Designing a minibinder against an AsnC/Lrp ligand binding domain protein

The target is a transcription regulator AsnC/Lrp ligand binding domain-containing protein from Nitrososphaerota.

Target sequence: MPGAYVMVNTLPGMEKPVLDEIAQIPGVVSVEGVYGEFDLIVRIEVPVGNTVDFVINKLRKVSGIKSTRTVSTIDGERKSGTGMDYLGPPSD

Starting binder: SMTEEERREEEYLRLLEELGIFIADLAKGESSAISNRILRIYRRLRDPKMSSRKRKKILRDMRKMVFKNIDIPDPEERERLKRLFEEVIGVL

In silico complex, binder last:
């Protein structure tokens, strides 16, 4: 599936409203709050060549976004995990 | 198997998308006429019927417009944008 990951920083206190609004945009597969340099990670799946349009015309409509950093995924180079849950180190 | 011309077109489109995404992320505060013009130019550059010579001319004009109208205070981002334009033009 062609698409991208969009890392998002929000204005302070806007993490939840921005997350909720992004989640409703057609083409968004998932949005998650994260720790670290960014506030949210967004997965989008849009036709090849439409990522630029999505960032400009869809994401820019969301009030409270401070910045974005977008990386396109390479079509056909994604694999779903097949492992079981990691349960931490074994107990004695 | 793919011809050399088809491989070159695929590489061009990949580099063009990287450039367009980088500009879209930088242009977040330019949501008016500049952002719409950037998107219109980007869509034209994706047209498979456009000649390499015309693509080069449009890309050089786009480069001038972007550096004139979008503030890029981070010198590493400014250098990366210059390199992206050079890379896209260089495969044409």
């Amino acid at each position: 599936m062609p698409g991208a990951y969009v890392m998002v920083n929000t204005l302070p206190g806007m993490e939840k409203p921005v997350l909720d609004e992004i989640a409703q945009i057609p083409g968004v597969v998932s949005v998650e709050g994260v720790y670290g340099e960014f506030d949210l990670i967004v997965r989008i799946e849009v036709p090849v060549g439409n990522t630029v349009d999505f960032v400009i015309n869809k994401l820019r409509k969301v009030s409270g976004i401070k910045s974005t950093r977008t990386v396109s995924t390479i079509d056909g180079e994604r694999k779903s995990g097949t492992g079981m849950d990691y349960l931490g180190p074994p107990s004695d | 198997s793919m011809t050399e011309e088809e491989r070159r077109e695929e590489e061009y489109l990949r580099l063009l998308e990287e450039l367009g995404i980088f500009i879209a992320d930088l242009a977040k505060g330019e949501s008016s006429a500049i952002s719409n013009r950037i998107l219109r130019i980007y869509r034209r550059l994706r047209d498979p019927k456009m000649s390499s010579r015309k693509r080069k001319k449009i890309l050089r004009d786009m480069r001038k417009m972007v550096f004139k109208n979008i503030d890029i205070p981070d010198p590493e981002e400014r250098e990366r944008l210059k390199r992206l334009f050079e890379e896209v033009i260089g495969v044409l």

All structures and binding effects here are computed, and would need experiments to confirm them.

1. The swap G20→P, in helix 1 of the binder, is strongly disfavored by the calculation. Glycine only grazes target V52, while proline packs against it. Its neighbors rearrange: binder I21 trades target T51 for V52, and binder A24 and D25 lose packing on target V55 and R69, respectively, while gaining polar contacts with target R60. Proline lacks the backbone NH that a helix uses for hydrogen bonding, so it probably distorts this stretch. The starting design remains the current lead.

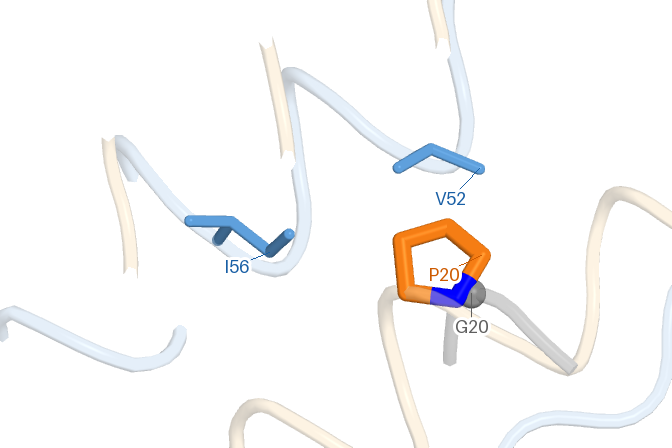
G20→P near target V52 and I56, with the old binder laid onto the new pose; the old side chain is gray, the new one orange and target residues blue. Here and below, any dashes link polar atoms that lie close in one sampled model; the discussion ignores those that don't recur across predictions.

2. With I38→V in binder helix 2, the design ranks about the same. Isoleucine has no consistent target contact here, and valine, one carbon shorter, only brushes target I56. Neither seems to contribute much, and the current lead stays.

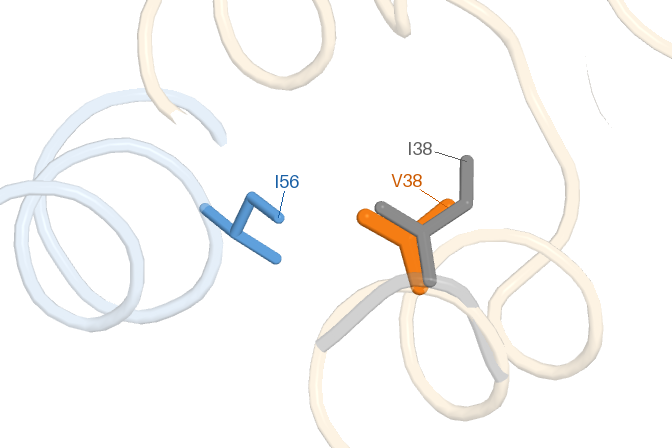
I38→V beside target I56.

3. The next step, D25→Y in binder helix 1, ranks far worse. Aspartate hydrogen-bonds to target T68 and T70, including the T70 backbone, and lies against the strand from T68 through R69 to T70. With tyrosine, the binder cannot be placed reliably on the target. A compact carboxylate suits threonine hydroxyls and backbone NH groups, and a bulky ring presumably cannot reproduce that fit. Aspartate stays.

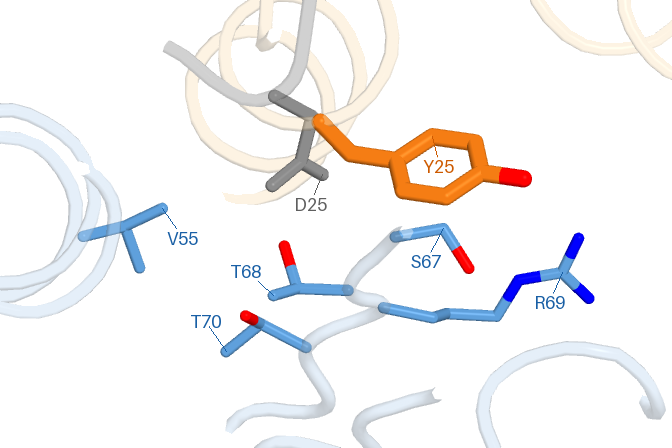
D25→Y with target V55, S67, T68, R69 and T70.

4. At the same binder position, D25→P gives what is expected to be a much weaker binder. Again, no trustworthy bound arrangement emerges. The proline side chain cannot hydrogen-bond to target T68 or T70, and it may also bend helix 1. The swap is discarded.

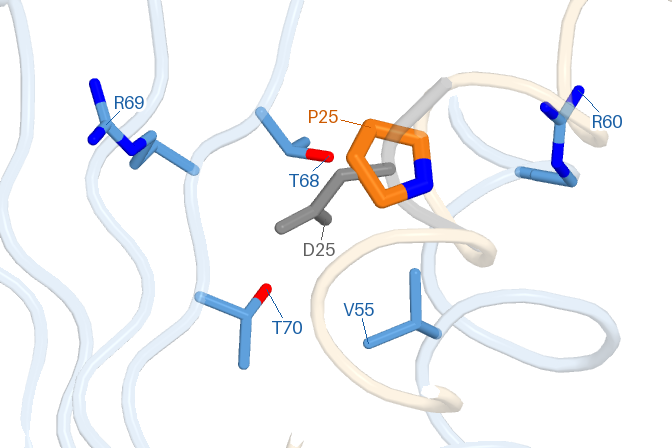
D25→P, with the variant laid onto the earlier design's pose, near target V55, R60, T68, R69 and T70.

5. After S35→A in binder helix 2, the modelled interface improves. Serine makes only glancing contact with target I56 and R60, whereas alanine packs against R60. Arginine has a hydrocarbon stem below its charged tip, which can suit a small nonpolar neighbor. Alanine also favors helices more than serine does, and either effect could help. This design becomes the current lead.

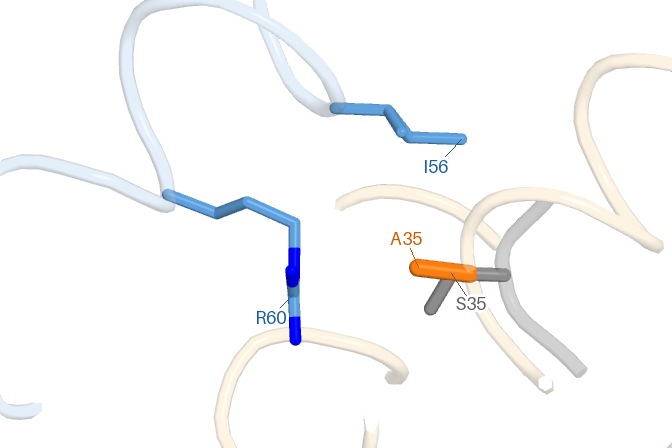
S35→A beside target I56 and R60.

6. The swap K54→E, in binder helix 3, leaves the ranking essentially unchanged. Neither residue holds a contact with the target, which probably explains why even a charge reversal matters so little. The current lead keeps lysine.

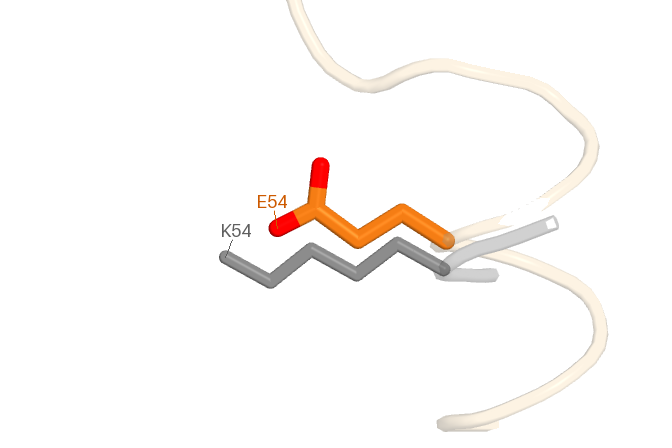
K54→E, with no target residue close enough to be drawn.

7. Back in binder helix 2, A35→L ranks worse. Leucine still rests on target R60, but binder K28 loses its packing on target I65, and binder L39 loses target V52. The larger side chain may push its neighbors out of place. Taken with step 5, this suggests that the site prefers a residue that is both nonpolar and small. Alanine is retained.

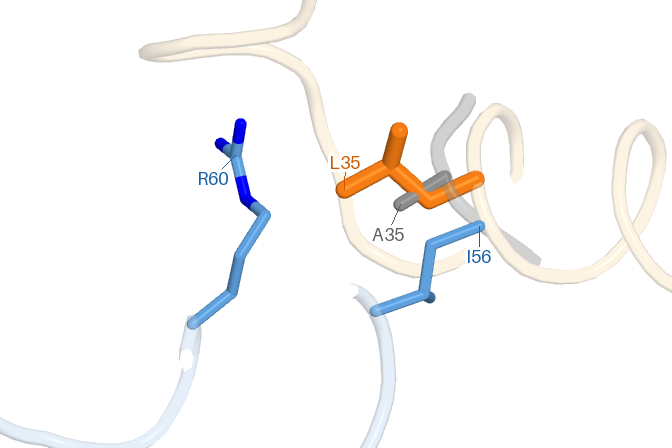
A35→L beside target I56 and R60.

8. This step combines K28→H in binder helix 1 with S32→W, I38→W and L39→R in helix 2, and the modelled interface deteriorates. Histidine preserves lysine's packing on target R60 and I65 and its hydrogen bond to the I65 backbone, and bonds to R60 through its own backbone. Binder W32 spreads over target I56, R60 and K61, where serine only skimmed R60, but binder W38 loses the contact with target I56 that isoleucine makes in this comparison. Binder R39 keeps packing on target D53 and I56, trades V52 for N57 and forms a salt bridge with D53, while binder R43 loses its own bridge to D53. Giving up hydrophobic packing merely to relocate a salt bridge may be costly, but no single swap can be blamed. None is carried forward.

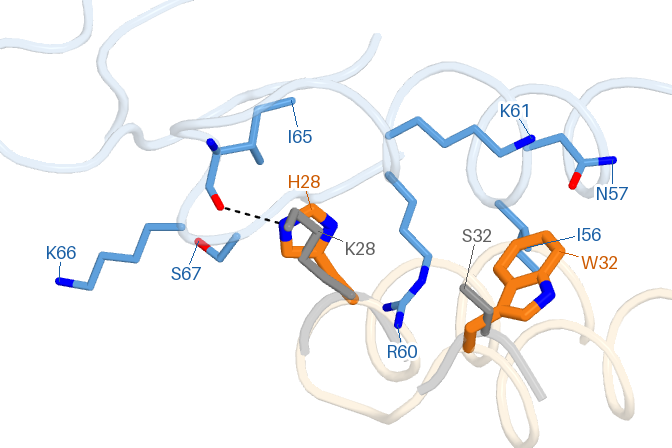
K28→H and S32→W with target I56, N57, R60, K61, I65, K66 and S67.

9. The swap K28→F, in binder helix 1, is favored by the calculation. Lysine lies against target R60 and I65 and hydrogen-bonds to the I65 backbone. Phenylalanine gives up that bond but extends the packing to target L59 and T68. The backbones of binder F28 and A27 now hydrogen-bond to target R60, although binder E17 loses its bond to target S72. The ring appears to fill a largely nonpolar hollow between the target's helix and strand, which would outweigh the lost bonds. F28 joins A35 in the current lead.

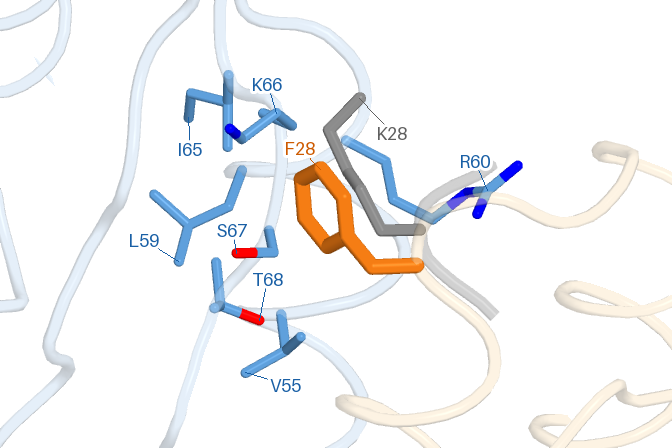
K28→F among target V55, L59, R60, I65, K66, S67 and T68.

10. With E77→R in binder helix 4, the calculation shows no clear preference. Glutamate forms a salt bridge with target R69; arginine packs against that residue and brings a like charge close to it. Charge alone would suggest a penalty, so perhaps the bridge is worth little or the new packing compensates. Glutamate stays.

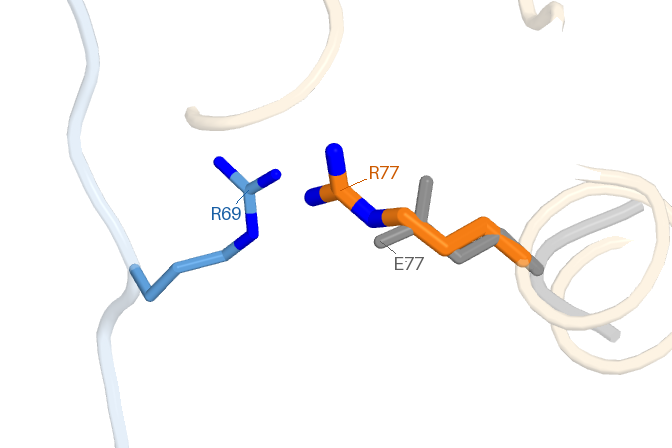
E77→R beside target R69.

11. The swap D25→H, in binder helix 1, makes the modelled interface deteriorate sharply. Histidine hydrogen-bonds to the target T68 backbone and to R69, and packs on R69, but all of aspartate's contacts with target T70 disappear. Being polar is apparently not enough: as with tyrosine and proline, the likely problem is losing the carboxylate's particular fit to the strand. The current lead is unchanged.

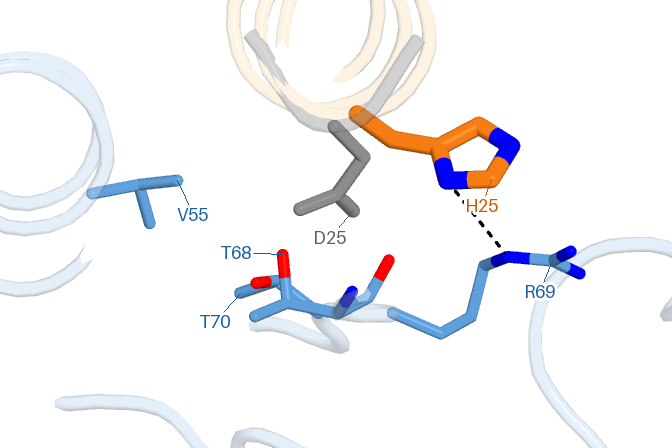
D25→H with target V55, T68, R69 and T70.

12. The design carrying Y42→L, in binder helix 2, is expected to be a weaker binder. Tyrosine rests against target V52, which leucine scarcely reaches. Binder F28 gains packing on target V55, but this does not make up the difference. Since leucine is also hydrophobic, the ring's reach and broad face are probably what count. Tyrosine is kept.

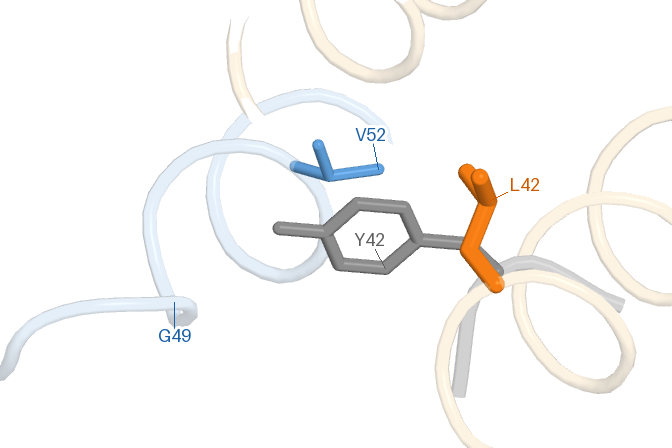
Y42→L near target G49 and V52.

13. One turn further along binder helix 2, R46→S ranks level with the current lead. Arginine lies against G49 in a target loop, and serine makes no lasting target contact. That packing therefore seems dispensable, a reminder that a visible contact need not be an important one. The swap is not adopted.

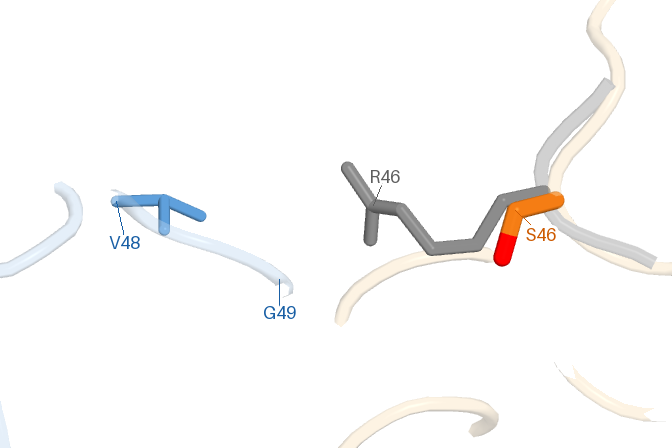
R46→S near target V48 and G49.

14. The swap I38→S, also in binder helix 2, is neither favored nor disfavored. Isoleucine's light touch on target I56 disappears, while binder E17 regains its hydrogen bond to target S72 and binder F28 picks up target V55. Tolerance of a small polar residue suggests that position 38 contributes little hydrophobic contact. The current lead stands.

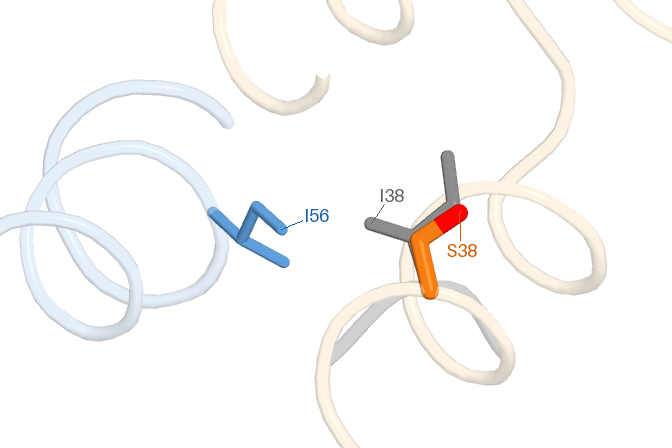
I38→S beside target I56.

15. This step combines S32→D and I38→V in binder helix 2 with E77→D and R80→E in helix 4, and the design ranks better. Binder D32 forms a salt bridge with target R60, which serine hardly reached, and binder V38 settles against target I56, which isoleucine only brushed. Binder D77 preserves the bridge to target R69, position 80 has no stable target contact before or after, and binder F28 adds packing on target V55. The new salt bridge is a plausible contributor, as is a more negative binder facing these target arginines, but this step cannot separate the effects. All four swaps enter the current lead.

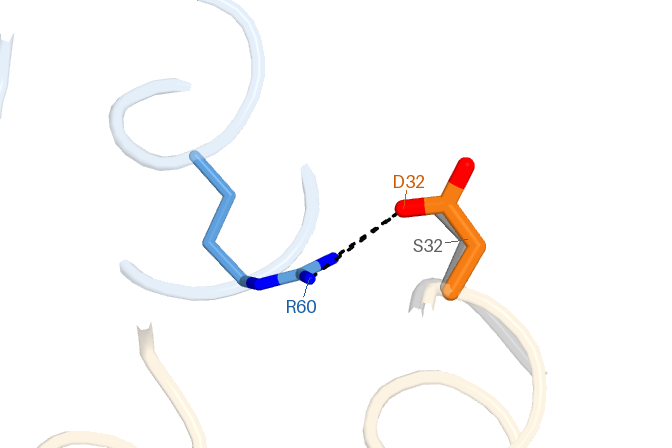
S32→D beside target R60.

16. Together, I21→S and D25→T in binder helix 1, S31→E in the following loop and N36→Y in helix 2 are heavily disfavored by the calculation. Binder S21 keeps isoleucine's contact with target T70 but loses T51. Binder T25 still bonds to the target T70 backbone, yet loses aspartate's other hydrogen bonds to T68 and T70 and its packing on T70. Binder position 31 only skims target R60 either way. Binder Y36 turns faint contacts into packing on target I56 and a hydrogen bond to N57, and binder E17 gains a bond to target T51. Earlier steps make the loss of D25 the main suspect, though the other swaps may share the cost. The set is dropped.

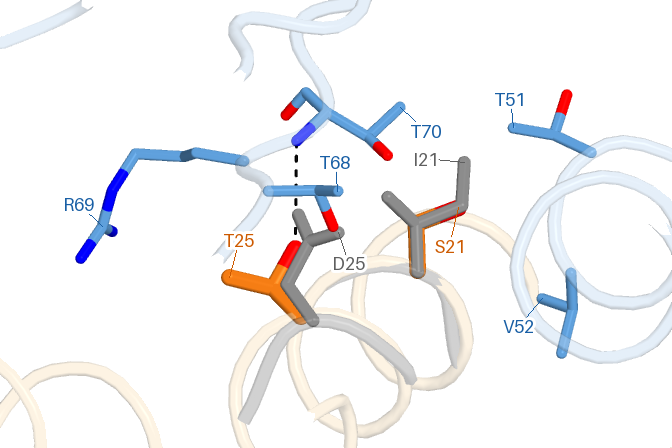
D25→T and I21→S, with the old binder laid onto the new pose, near target T51, V52, T68, R69 and T70.

17. With V38→I, which restores the original residue in binder helix 2, predicted binding is about the same. Valine's packing on target I56 gives way to a marginal touch. This suggests that the gain in step 15 comes mainly from among the swaps at positions 32, 77 and 80. Valine stays.

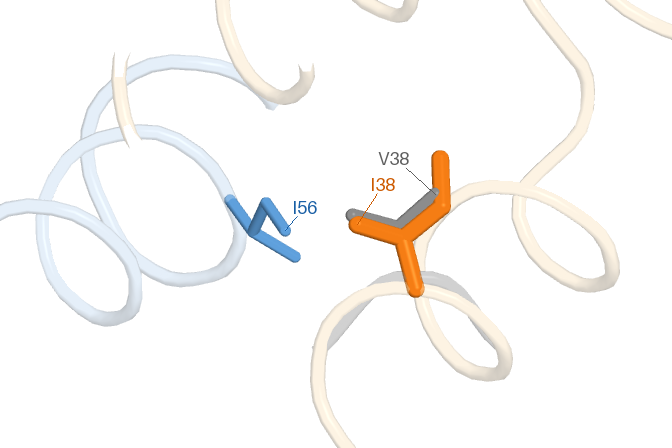
V38→I beside target I56.

The best design overall is the one from step 15, carrying K28→F, S32→D, S35→A, I38→V, E77→D and R80→E. It ranks far better than the starting binder, and its interface is predicted with confidence.

Final binder: SMTEEERREEEYLRLLEELGIFIADLAFGESDAIANRVLRIYRRLRDPKMSSRKRKKILRDMRKMVFKNIDIPDPEDREELKRLFEEVIGVL

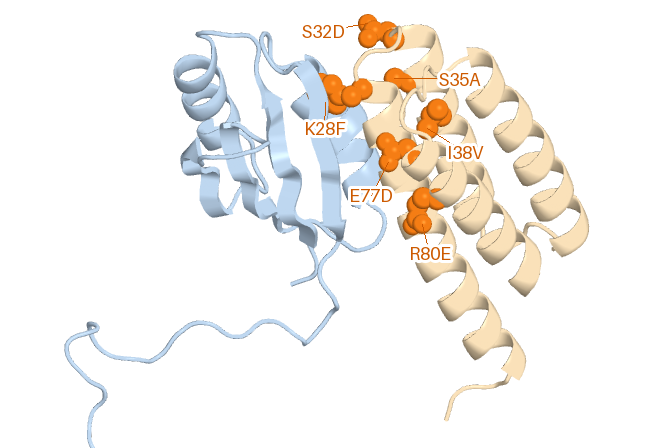
The whole final complex, with the target pale blue, the binder pale orange and the side chains that differ from the start shown as orange spheres.

Against this target, the predictions favor a precise polar anchor on the strand, with nonpolar packing along the adjacent helix. The anchor is aspartate at binder position 25, hydrogen-bonded to target T68 and T70; every tested design that replaces it ranks far worse. Nearby, position 28 does better with phenylalanine than with lysine, fitting among target V55, L59, R60, I65 and T68. Position 42 favors tyrosine over leucine against target V52, and position 35 favors a small nonpolar alanine against target R60.

Binder I21, A24 and L39 supply further packing, collectively covering target T51, V52, V55 and I56, though none is tested alone. Complementary charges complete the modelled interface: binder D32 with target R60, binder R43 with target D53, and binder D77 with target R69. Their individual value is less certain, and a charge reversal at position 77 is tolerated. Binder positions 38, 46 and 54 also accept the single swaps tried.

The predictions argue against proline in the contacting stretch of helix 1, extra bulk at position 35, a shorter reach at position 42 and, above all, giving up the aspartate at position 25.